# Tuning a nanobody against a DNA alkylation repair enzyme

The target was a DNA alkylation repair enzyme, or possibly one domain of it.

Target sequence: MVSTITLIKNNDFIDIIRLSEMLLNHKHDLMHKAVGWMLREMGKKDNELLVQFLEKHAAVMPRTMLRYAIEKFEEEKRRYYMGLKKK

Starting nanobody: QVQLQESGGGLVQAGGSLRLSCAASGNSFDDYYMGWYRQAPGKERELVASITRAGFPKYADSVKGRFTISRDNAKNTVYLQMNSLKPEDTAVYYCAAIDVFRATSYYMIEGDVDYWGQGTQVTVSS

Co-folded model of the target and the binder:
Amino acid sequence: MVSTITLIKNNDFIDIIRLSEMLLNHKHDLMHKAVGWMLREMGKKDNELLVQFLEKHAAVMPRTMLRYAIEKFEEEKRRYYMGLKKK
Amino acid sequence: QVQLQESGGGLVQAGGSLRLSCAASGNSFDDYYMGWYRQAPGKERELVASITRAGFPKYADSVKGRFTISRDNAKNTVYLQMNSLKPEDTAVYYCAAIDVFRATSYYMIEGDVDYWGQGTQVTVSS
Repeated sequence: MVSTITLIKNNDFIDIIRLSEMLLNHKHDLMHKAVGWMLREMGKKDNELLVQFLEKHAAVMPRTMLRYAIEKFEEEKRRYYMGLKKK
Repeated sequence: QVQLQESGGGLVQAGGSLRLSCAASGNSFDDYYMGWYRQAPGKERELVASITRAGFPKYADSVKGRFTISRDNAKNTVYLQMNSLKPEDTAVYYCAAIDVFRATSYYMIEGDVDYWGQGTQVTVSS
């Protein structure tokens, strides 16, 4: 398991994005929380990158991962992204 | 096969306001980043504002605090509210759409624009 703390400490947003994309279909909830937290921390430093990631992937992100990633957003924005999974 | 139609341009005195609208037809509006570009005579076209599907806006520095972009997904329309207009804002304003799933970057780039409107003239007099 790649340490999310190490990626955030190194400010390596490209590797964070690539790792998060690889883990979209991961089955373990602990990984979903870790990736979600990593994305949230990336967004604190570069909100535009987080927003662009969510625009592409929110509909297919595990809901726990998404919820962690958007935790700092205003309620209207959180409701929008959480709703994208629905058919 | 998306068609974009701008409206709301015109002549206004400096300090005034205009609201541009861009109506989209064809494919689902929800799948597009939307934005406004402008081009003054003899100048390169420049990004004015963009907005994600979720409603996160981005603005050129020259318009921050004066312009507000918004979108109404139920009406397939994006708006640009332009306040405190200056003669330097005089340009043809173009609506632009980027398919989120075909974009090559995590932010709006002119080279990624899939569909352009025909443009609407905004003229700000002294």

The nanobody sat against a largely helical surface. Its CDR2 loop reached target Glu48, Val51, Glu55, Phe73, Lys77, Tyr80 and Tyr81. Tyr33 in CDR1 met target Gln52 and Glu55, while CDR3 touched target Glu48, Gln52, Glu55 and Lys56, extending to Ile17 and Leu49. Numbering is sequential along each chain and follows no antibody scheme.

All structures and outcomes here are computed predictions, untested by experiment. Each variant was made from and compared with the parent, the best design up to that point.

## 1. p.Thr52Val

With p.Thr52Val in the binder, binding was predicted to improve. This CDR2 position lay against target Val51 and Glu55 both before and after. Valine has threonine's shape with a methyl in place of the hydroxyl, which probably suited the nonpolar Val51. The variant became the parent.

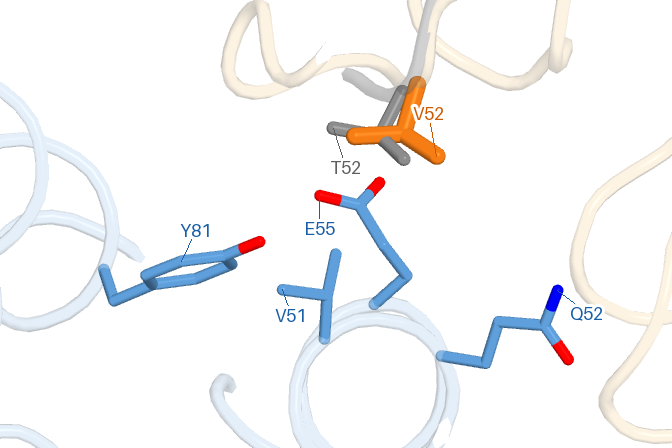
Binder p.Thr52Val near target Val51, Gln52, Glu55 and Tyr81, with the old side chain gray, the new one orange and target residues blue. The close-ups each come from a single predicted structure, whose polar contacts are dashed; the description keeps to bonds found in a majority of the models.

## 2. p.Ala54Asp

Introducing p.Ala54Asp sharply decreased predicted affinity, and no reliable bound structure emerged. Ala54 in CDR2 had nestled against target Tyr80 and Tyr81, its backbone hydrogen-bonded to target Glu55. Aspartate likely fared badly by placing a negative charge between aromatic rings and close to another acid. The parent was kept.

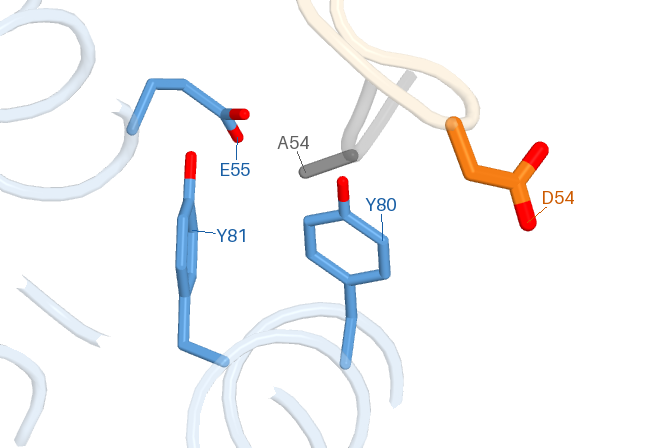
Binder p.Ala54Asp beside target Glu55, Tyr80 and Tyr81.

## 3. p.Lys58Tyr/p.Phe101Tyr/p.Tyr106Val

When we introduced p.Lys58Tyr/p.Phe101Tyr/p.Tyr106Val, we saw tighter predicted binding. In CDR2, Tyr58 still touched target Glu48 but lacked lysine's salt bridge. In CDR3, Tyr101 rested on target Lys56, which phenylalanine had only grazed.

Binder Tyr106 had reached target Ile17, Leu49 and Phe53 and hydrogen-bonded to Glu21. The shorter valine instead lay against target Glu48, Val51 and Gln52, keeping the backbone bond to Gln52. New hydrogen bonds joined binder Ala103 to target Gln52 and binder Tyr107 to target Glu48. No single substitution could be credited, and all three were carried forward.

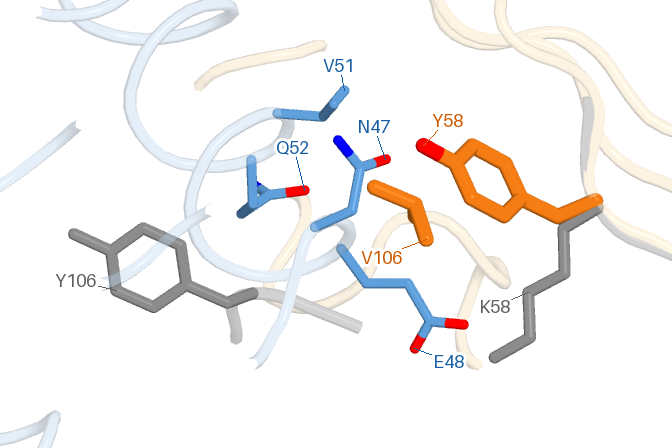
Binder p.Tyr106Val and p.Lys58Tyr near target Asn47, Glu48, Val51 and Gln52, with the old binder laid onto the new pose.

## 4. p.Tyr58His

What p.Tyr58His did, basically, was reduce predicted binding. The smaller ring hardly reached target Glu48. Binder Thr104 gained a backbone hydrogen bond to target Gln52, but binder Tyr33 lost its hold on that residue and Val106 left target Val51. Histidine may have been too short to support this edge of the interface. Tyr58 stayed.

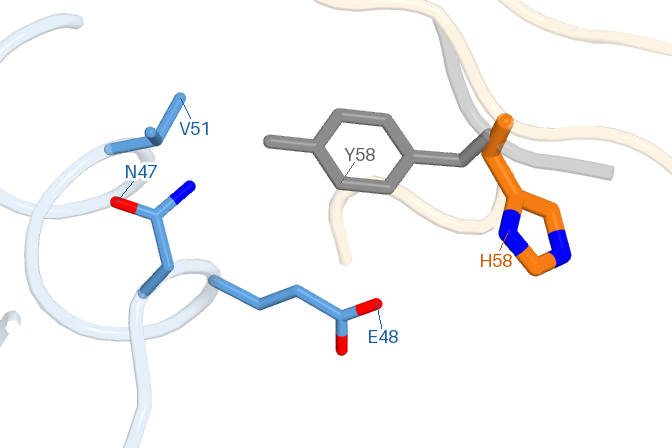
Binder p.Tyr58His near target Asn47, Glu48 and Val51.

## 5. p.Arg53Tyr/p.Tyr101Leu/p.Ser105Thr

The p.Arg53Tyr/p.Tyr101Leu/p.Ser105Thr variant was predicted to grip the target far less firmly, with no dependable pose. Arg53 in CDR2 had formed a salt bridge and hydrogen bonds with target Glu55 and leaned on Tyr80. In CDR3, Tyr101 had covered target Lys56, while Ser105 only skimmed target Gln52. Losing the salt bridge was a plausible cause, though the other changes could have contributed. None was kept.

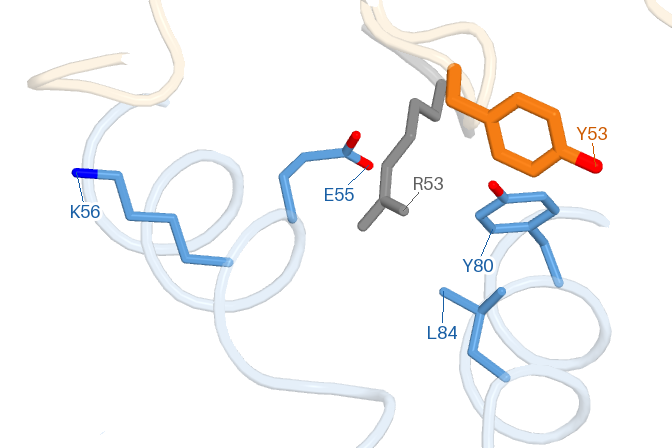
Binder p.Arg53Tyr near target Glu55, Lys56, Tyr80 and Leu84, with the variant laid onto the parent's pose.

## 6. p.Arg53Asp/p.Tyr101Met

With p.Arg53Asp/p.Tyr101Met, binding was expected to weaken greatly, and the binder could not be placed with confidence. Aspartate would turn the attraction to target Glu55 into repulsion, while methionine removed the ring lying on target Lys56. Their effects could not be separated, and both were dropped.

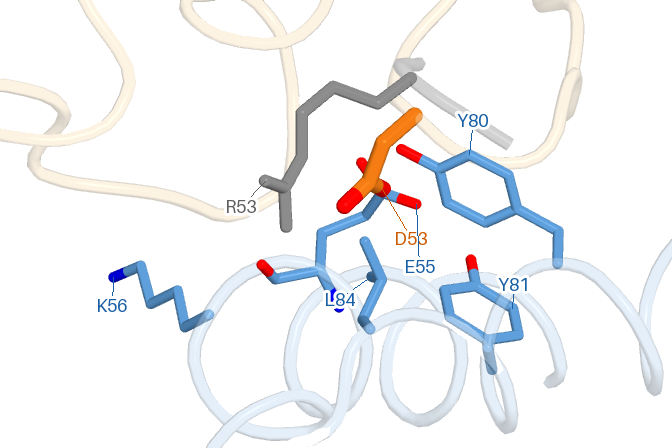
Binder p.Arg53Asp near target Glu55, Lys56, Tyr80, Tyr81 and Leu84, with the variant laid onto the parent's pose.

## 7. p.Tyr33His/p.Ala54Val/p.Tyr58Phe

Introducing p.Tyr33His/p.Ala54Val/p.Tyr58Phe greatly lowered computed affinity and left the pose uncertain. Binder Tyr33 had hydrogen-bonded to target Gln52, and binder Tyr58 had touched target Glu48. A branched valine at binder position 54 may have crowded target Tyr80 and Tyr81, but this combination could not establish that. The parent stood.

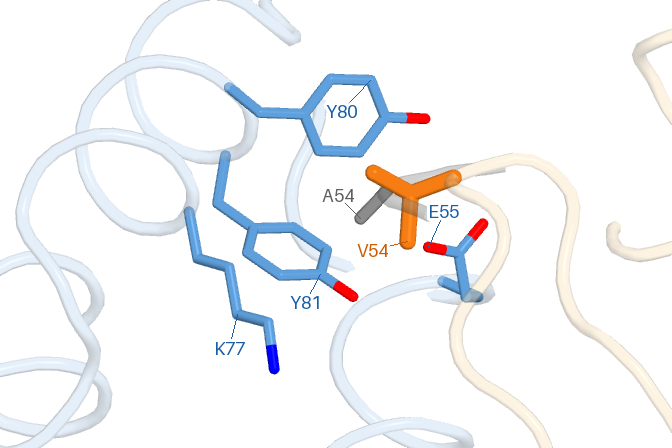
Binder p.Ala54Val beside target Glu55, Lys77, Tyr80 and Tyr81.

## 8. p.Ser105Ile

When we introduced p.Ser105Ile, we saw much looser predicted binding and no trustworthy complex. Binder Ser105 had only brushed target Gln52, so lost contacts did not explain the result. A nonpolar side chain that branches next to the backbone may have disturbed the shape of CDR3. Serine was retained.

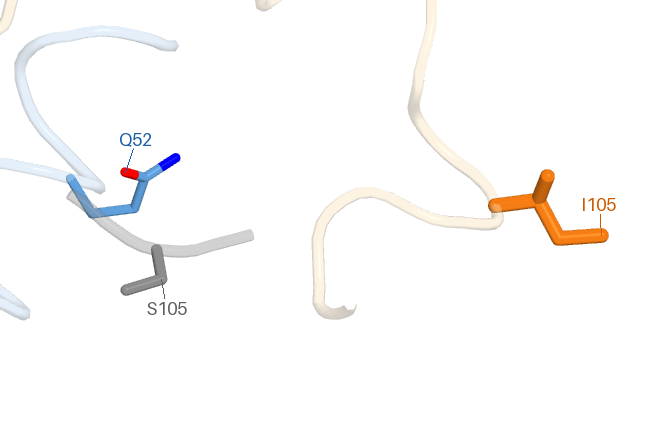
Binder p.Ser105Ile near target Gln52, with the variant laid onto the parent's pose.

## 9. p.Tyr33Thr/p.Tyr107Phe

What p.Tyr33Thr/p.Tyr107Phe did was boost predicted binding. Binder Tyr33 had touched target Gln52 and Glu55, whereas threonine made no lasting contact. Phe107 in CDR3 stayed against target Glu48 without tyrosine's hydrogen bond, and binder Val100 drew away from target Glu55. These losses did not explain the gain, but they suggested that neither tyrosine's hydrogen bond was essential. Both substitutions entered the parent.

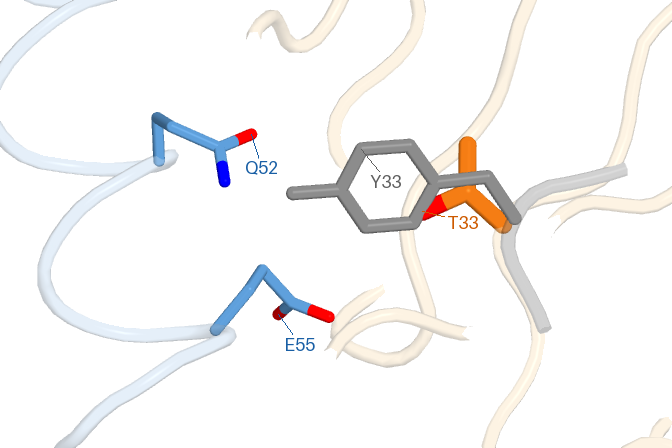
Binder p.Tyr33Thr near target Gln52 and Glu55.

## 10. p.Ala54Asp/p.Tyr101Trp/p.Phe107Thr

The p.Ala54Asp/p.Tyr101Trp/p.Phe107Thr variant held the target far less firmly in the prediction, without a credible pose. It enlarged the binder's ring at target Lys56 and removed the one at target Glu48. Aspartate at binder position 54 had already been very damaging alone, so little could be learned about the other two changes. All were discarded.

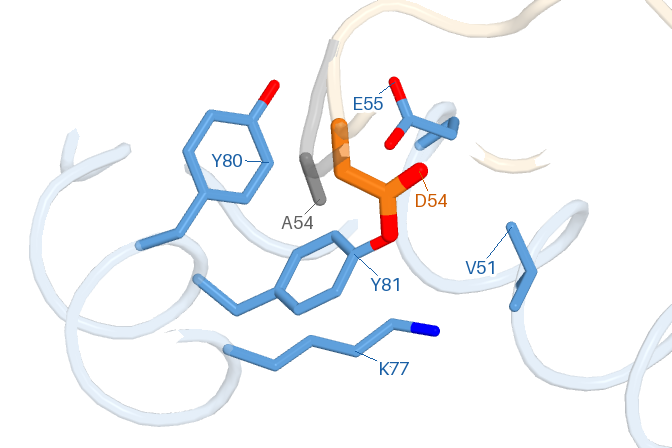
Binder p.Ala54Asp amid target Val51, Glu55, Lys77, Tyr80 and Tyr81.

## 11. p.Phe56Asp/p.Val100Ser

With p.Phe56Asp/p.Val100Ser, binding was predicted to weaken severely, and no convincing arrangement was found. Phe56 in CDR2 had sat among target Val51, Phe73, Lys77 and Tyr81, while Val100 in CDR3 made only glancing contact. Putting a small, charged side chain into that mostly nonpolar patch was the likelier cause, though it was not tested alone. The parent was unchanged.

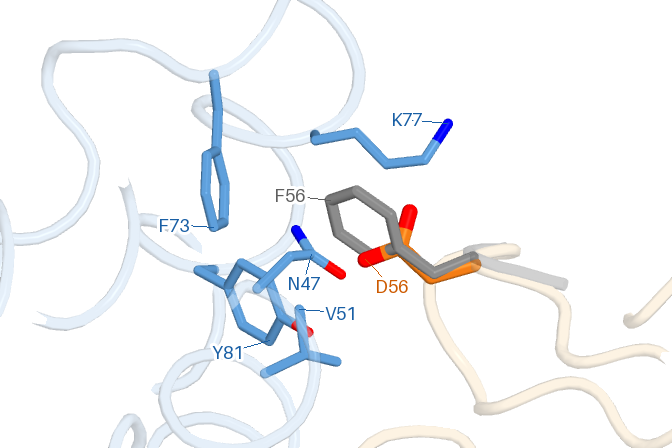
Binder p.Phe56Asp near target Asn47, Val51, Phe73, Lys77 and Tyr81, with the variant laid onto the parent's pose.

## 12. p.Ala103Lys

Introducing p.Ala103Lys cut predicted affinity steeply and left the binder's position unresolved. Ala103 in CDR3 had bonded to target Gln52 through its backbone. With the loop so close to the target, a long lysine may have lacked room or been repelled by target Lys56. Alanine stayed.

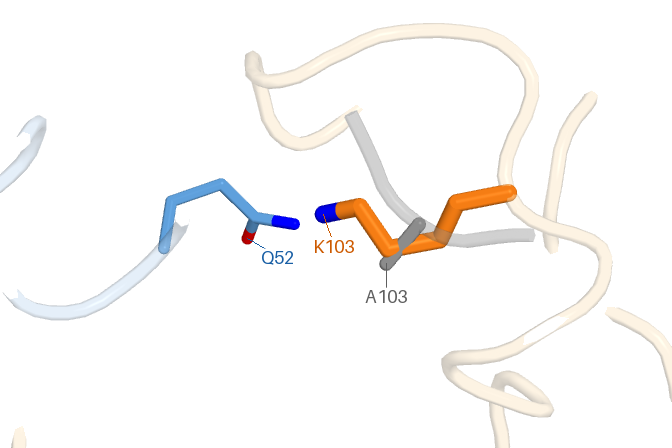
Binder p.Ala103Lys near target Gln52, with the variant laid onto the parent's pose.

## 13. p.Tyr58Lys

When we introduced p.Tyr58Lys, we saw tighter modelled binding. Restoring the original lysine traded a hydrogen bond that tyrosine had by then formed with target Asn47 for the salt bridge with target Glu48. Binder Val100 and Tyr101 gained backbone hydrogen bonds to target Lys56, while Arg53 and Ala103 lost theirs to target Glu55 and Gln52, respectively.

A long, positive side chain apparently suited Glu48 better than either ring. Variant 3 may therefore have improved despite its tyrosine at this position. Lys58 was carried forward.

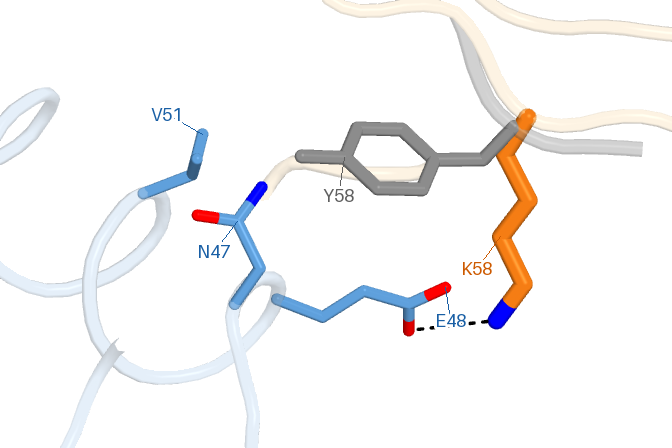
Binder p.Tyr58Lys near target Asn47, Glu48 and Val51.

## 14. p.Tyr101Gly

What p.Tyr101Gly did, in essence, was reduce computed binding. Glycine preserved the backbone hydrogen bond to target Lys56 but had no side chain to lay against it. The ring itself thus seemed useful, perhaps by covering the lysine's hydrocarbon stem. Tyr101 was kept.

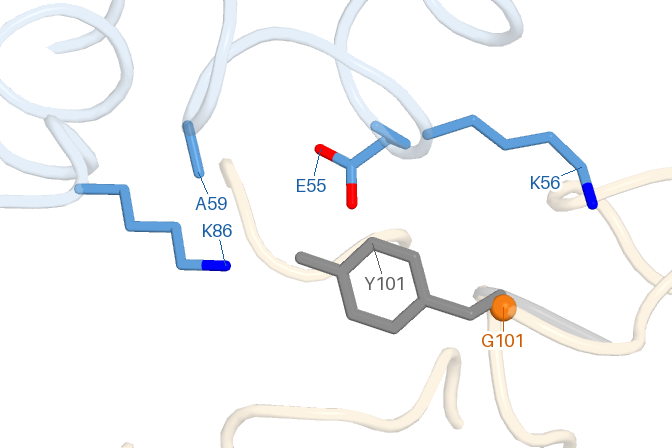
Binder p.Tyr101Gly near target Glu55, Lys56, Ala59 and Lys86.

## 15. p.Tyr101Glu

The p.Tyr101Glu variant was predicted to grip far less firmly than the parent. Glutamate might have paired with target Lys56, yet it scarcely touched that residue, and the backbone hydrogen bond disappeared too. Repulsion from neighbouring target Glu55 could explain why it fared worse than glycine. The substitution was rejected.

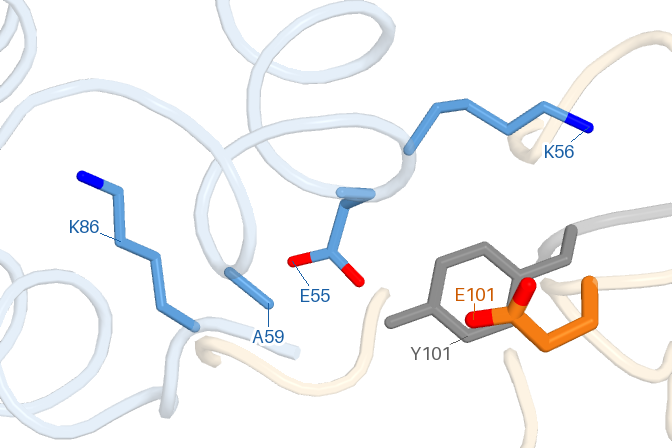
Binder p.Tyr101Glu near target Glu55, Lys56, Ala59 and Lys86.

## 16. p.Phe56Leu

With p.Phe56Leu, binding was expected to weaken greatly. Leucine still touched target Val51 and Lys77 but no longer reached Phe73 or Tyr81, and binder Tyr101 lost its backbone bond to target Lys56. Being nonpolar was apparently not enough, as this patch seemed to need the reach and flat face of an aromatic ring. Binder Phe56 remained.

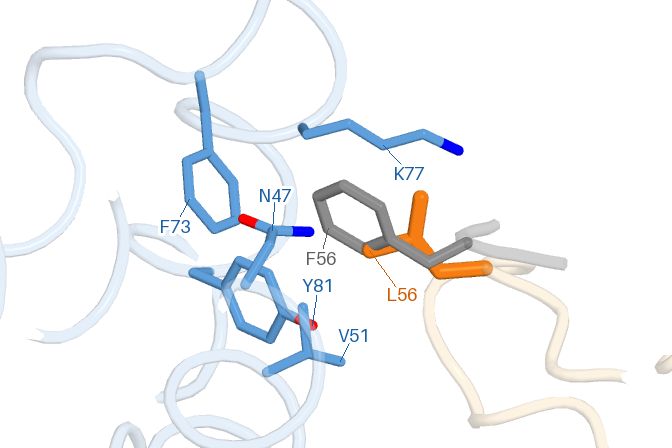
Binder p.Phe56Leu among target Asn47, Val51, Phe73, Lys77 and Tyr81.

## 17. p.Ser105Glu

Introducing p.Ser105Glu left predicted affinity about the same. Like serine, glutamate only grazed target Gln52. Since this larger residue was tolerated, the earlier trouble with isoleucine more likely reflected branching or nonpolar character than size. With no clear gain, the parent kept serine.

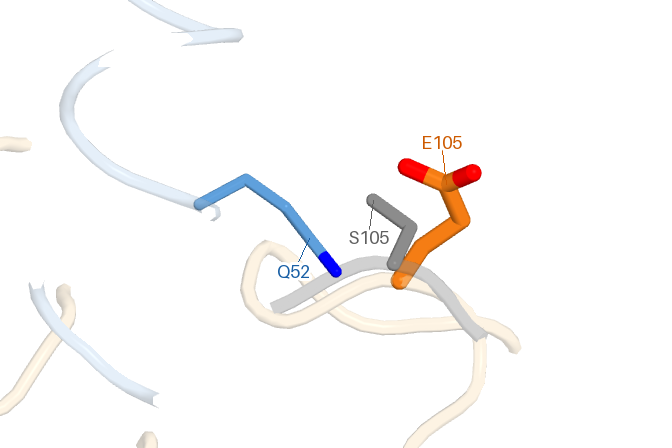
Binder p.Ser105Glu near target Gln52.

## 18. p.Val52Asp/p.Val100Ile/p.Arg102Asn

When we introduced p.Val52Asp/p.Val100Ile/p.Arg102Asn, we saw far looser predicted binding and no reliable pose. Binder Val100 had bonded to target Lys56 through its backbone, and Arg102 had hardly touched it. Aspartate at binder position 52 was the main suspect, since it would face nonpolar Val51 and acidic Glu55 on the target, but its effect was not isolated. None was adopted.

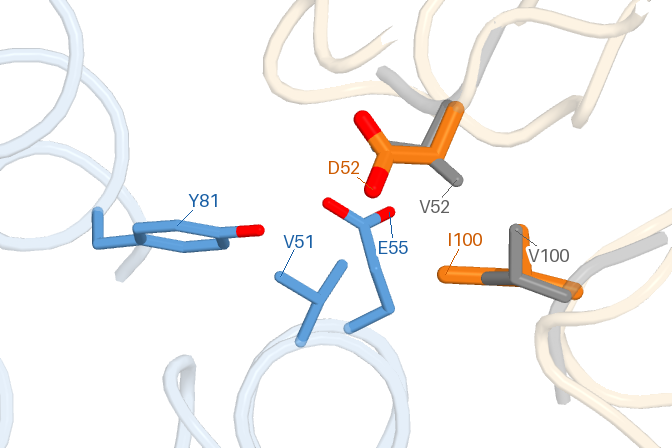
Binder p.Val52Asp and p.Val100Ile with target Val51, Glu55 and Tyr81, the variant laid onto the parent's pose.

## 19. p.Ala103Ser/p.Val106Tyr

What p.Ala103Ser/p.Val106Tyr did was reduce predicted binding. Ser103 kept the backbone hydrogen bond that alanine now made to target Lys56. Binder Tyr106 reached target Ile17, Leu49 and Phe53 and hydrogen-bonded to Glu21 and His57, and binder Arg53 regained its backbone bond to target Glu55.

However, the backbone bonds from binder Val100 and Tyr101 to target Lys56 were lost, as were those from Thr104 and residue 106 to target Gln52. The bulky ring may have pushed CDR3 out of place, although serine could have played a part. The parent was retained.

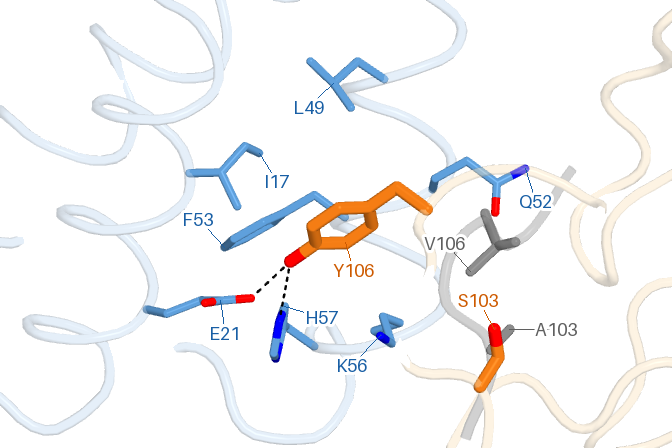
Binder p.Val106Tyr and p.Ala103Ser near target Ile17, Glu21, Leu49, Gln52, Phe53, Lys56 and His57, with the old binder laid onto the new pose.

## The resulting design

Variant 13 was the best overall, with a confidently modelled interface and much stronger predicted binding than the start. It carried p.Tyr33Thr/p.Thr52Val/p.Phe101Tyr/p.Tyr106Val/p.Tyr107Phe.

Final nanobody: QVQLQESGGGLVQAGGSLRLSCAASGNSFDDYTMGWYRQAPGKERELVASIVRAGFPKYADSVKGRFTISRDNAKNTVYLQMNSLKPEDTAVYYCAAIDVYRATSVFMIEGDVDYWGQGTQVTVSS

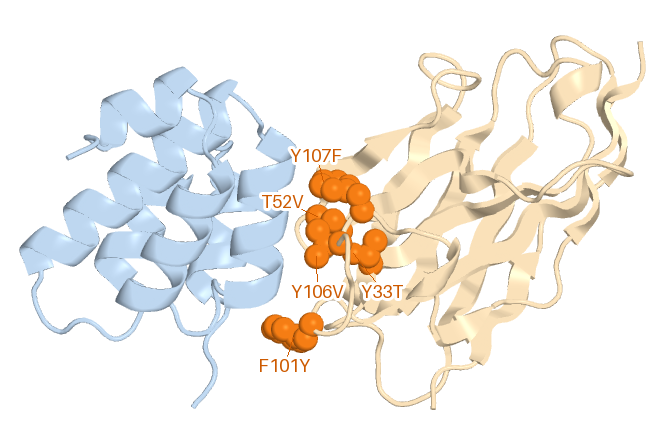
The whole final complex, with the target pale blue, the binder pale orange and side chains that differ from the start as orange spheres.

## What this target wants from a binder

In CDR2, the predictions favored positive residues facing the target's acids: Lys58 at Glu48 and, on less direct evidence, Arg53 at Glu55. They also favored closely fitting nonpolar groups, with Val52 against target Val51, a small Ala54 against target Tyr80 and Tyr81, and aromatic Phe56 spanning target Val51, Phe73, Lys77 and Tyr81.

In CDR3, they favored a backbone close enough to hydrogen-bond with target Gln52 and Lys56, along with a Tyr101 ring over Lys56 and a small Ala103. Compact Val106, and Phe107 against target Glu48 and Val51, belonged to the best design but were never tested singly.

The predictions argued against acids at binder positions 54 and 101, and probably at 52, 53 and 56. They also disfavored leucine at 56, histidine at 58, glycine at 101, lysine at 103 and isoleucine at 105. Longer reach was no benefit when it came at the expense of CDR3's backbone bonds.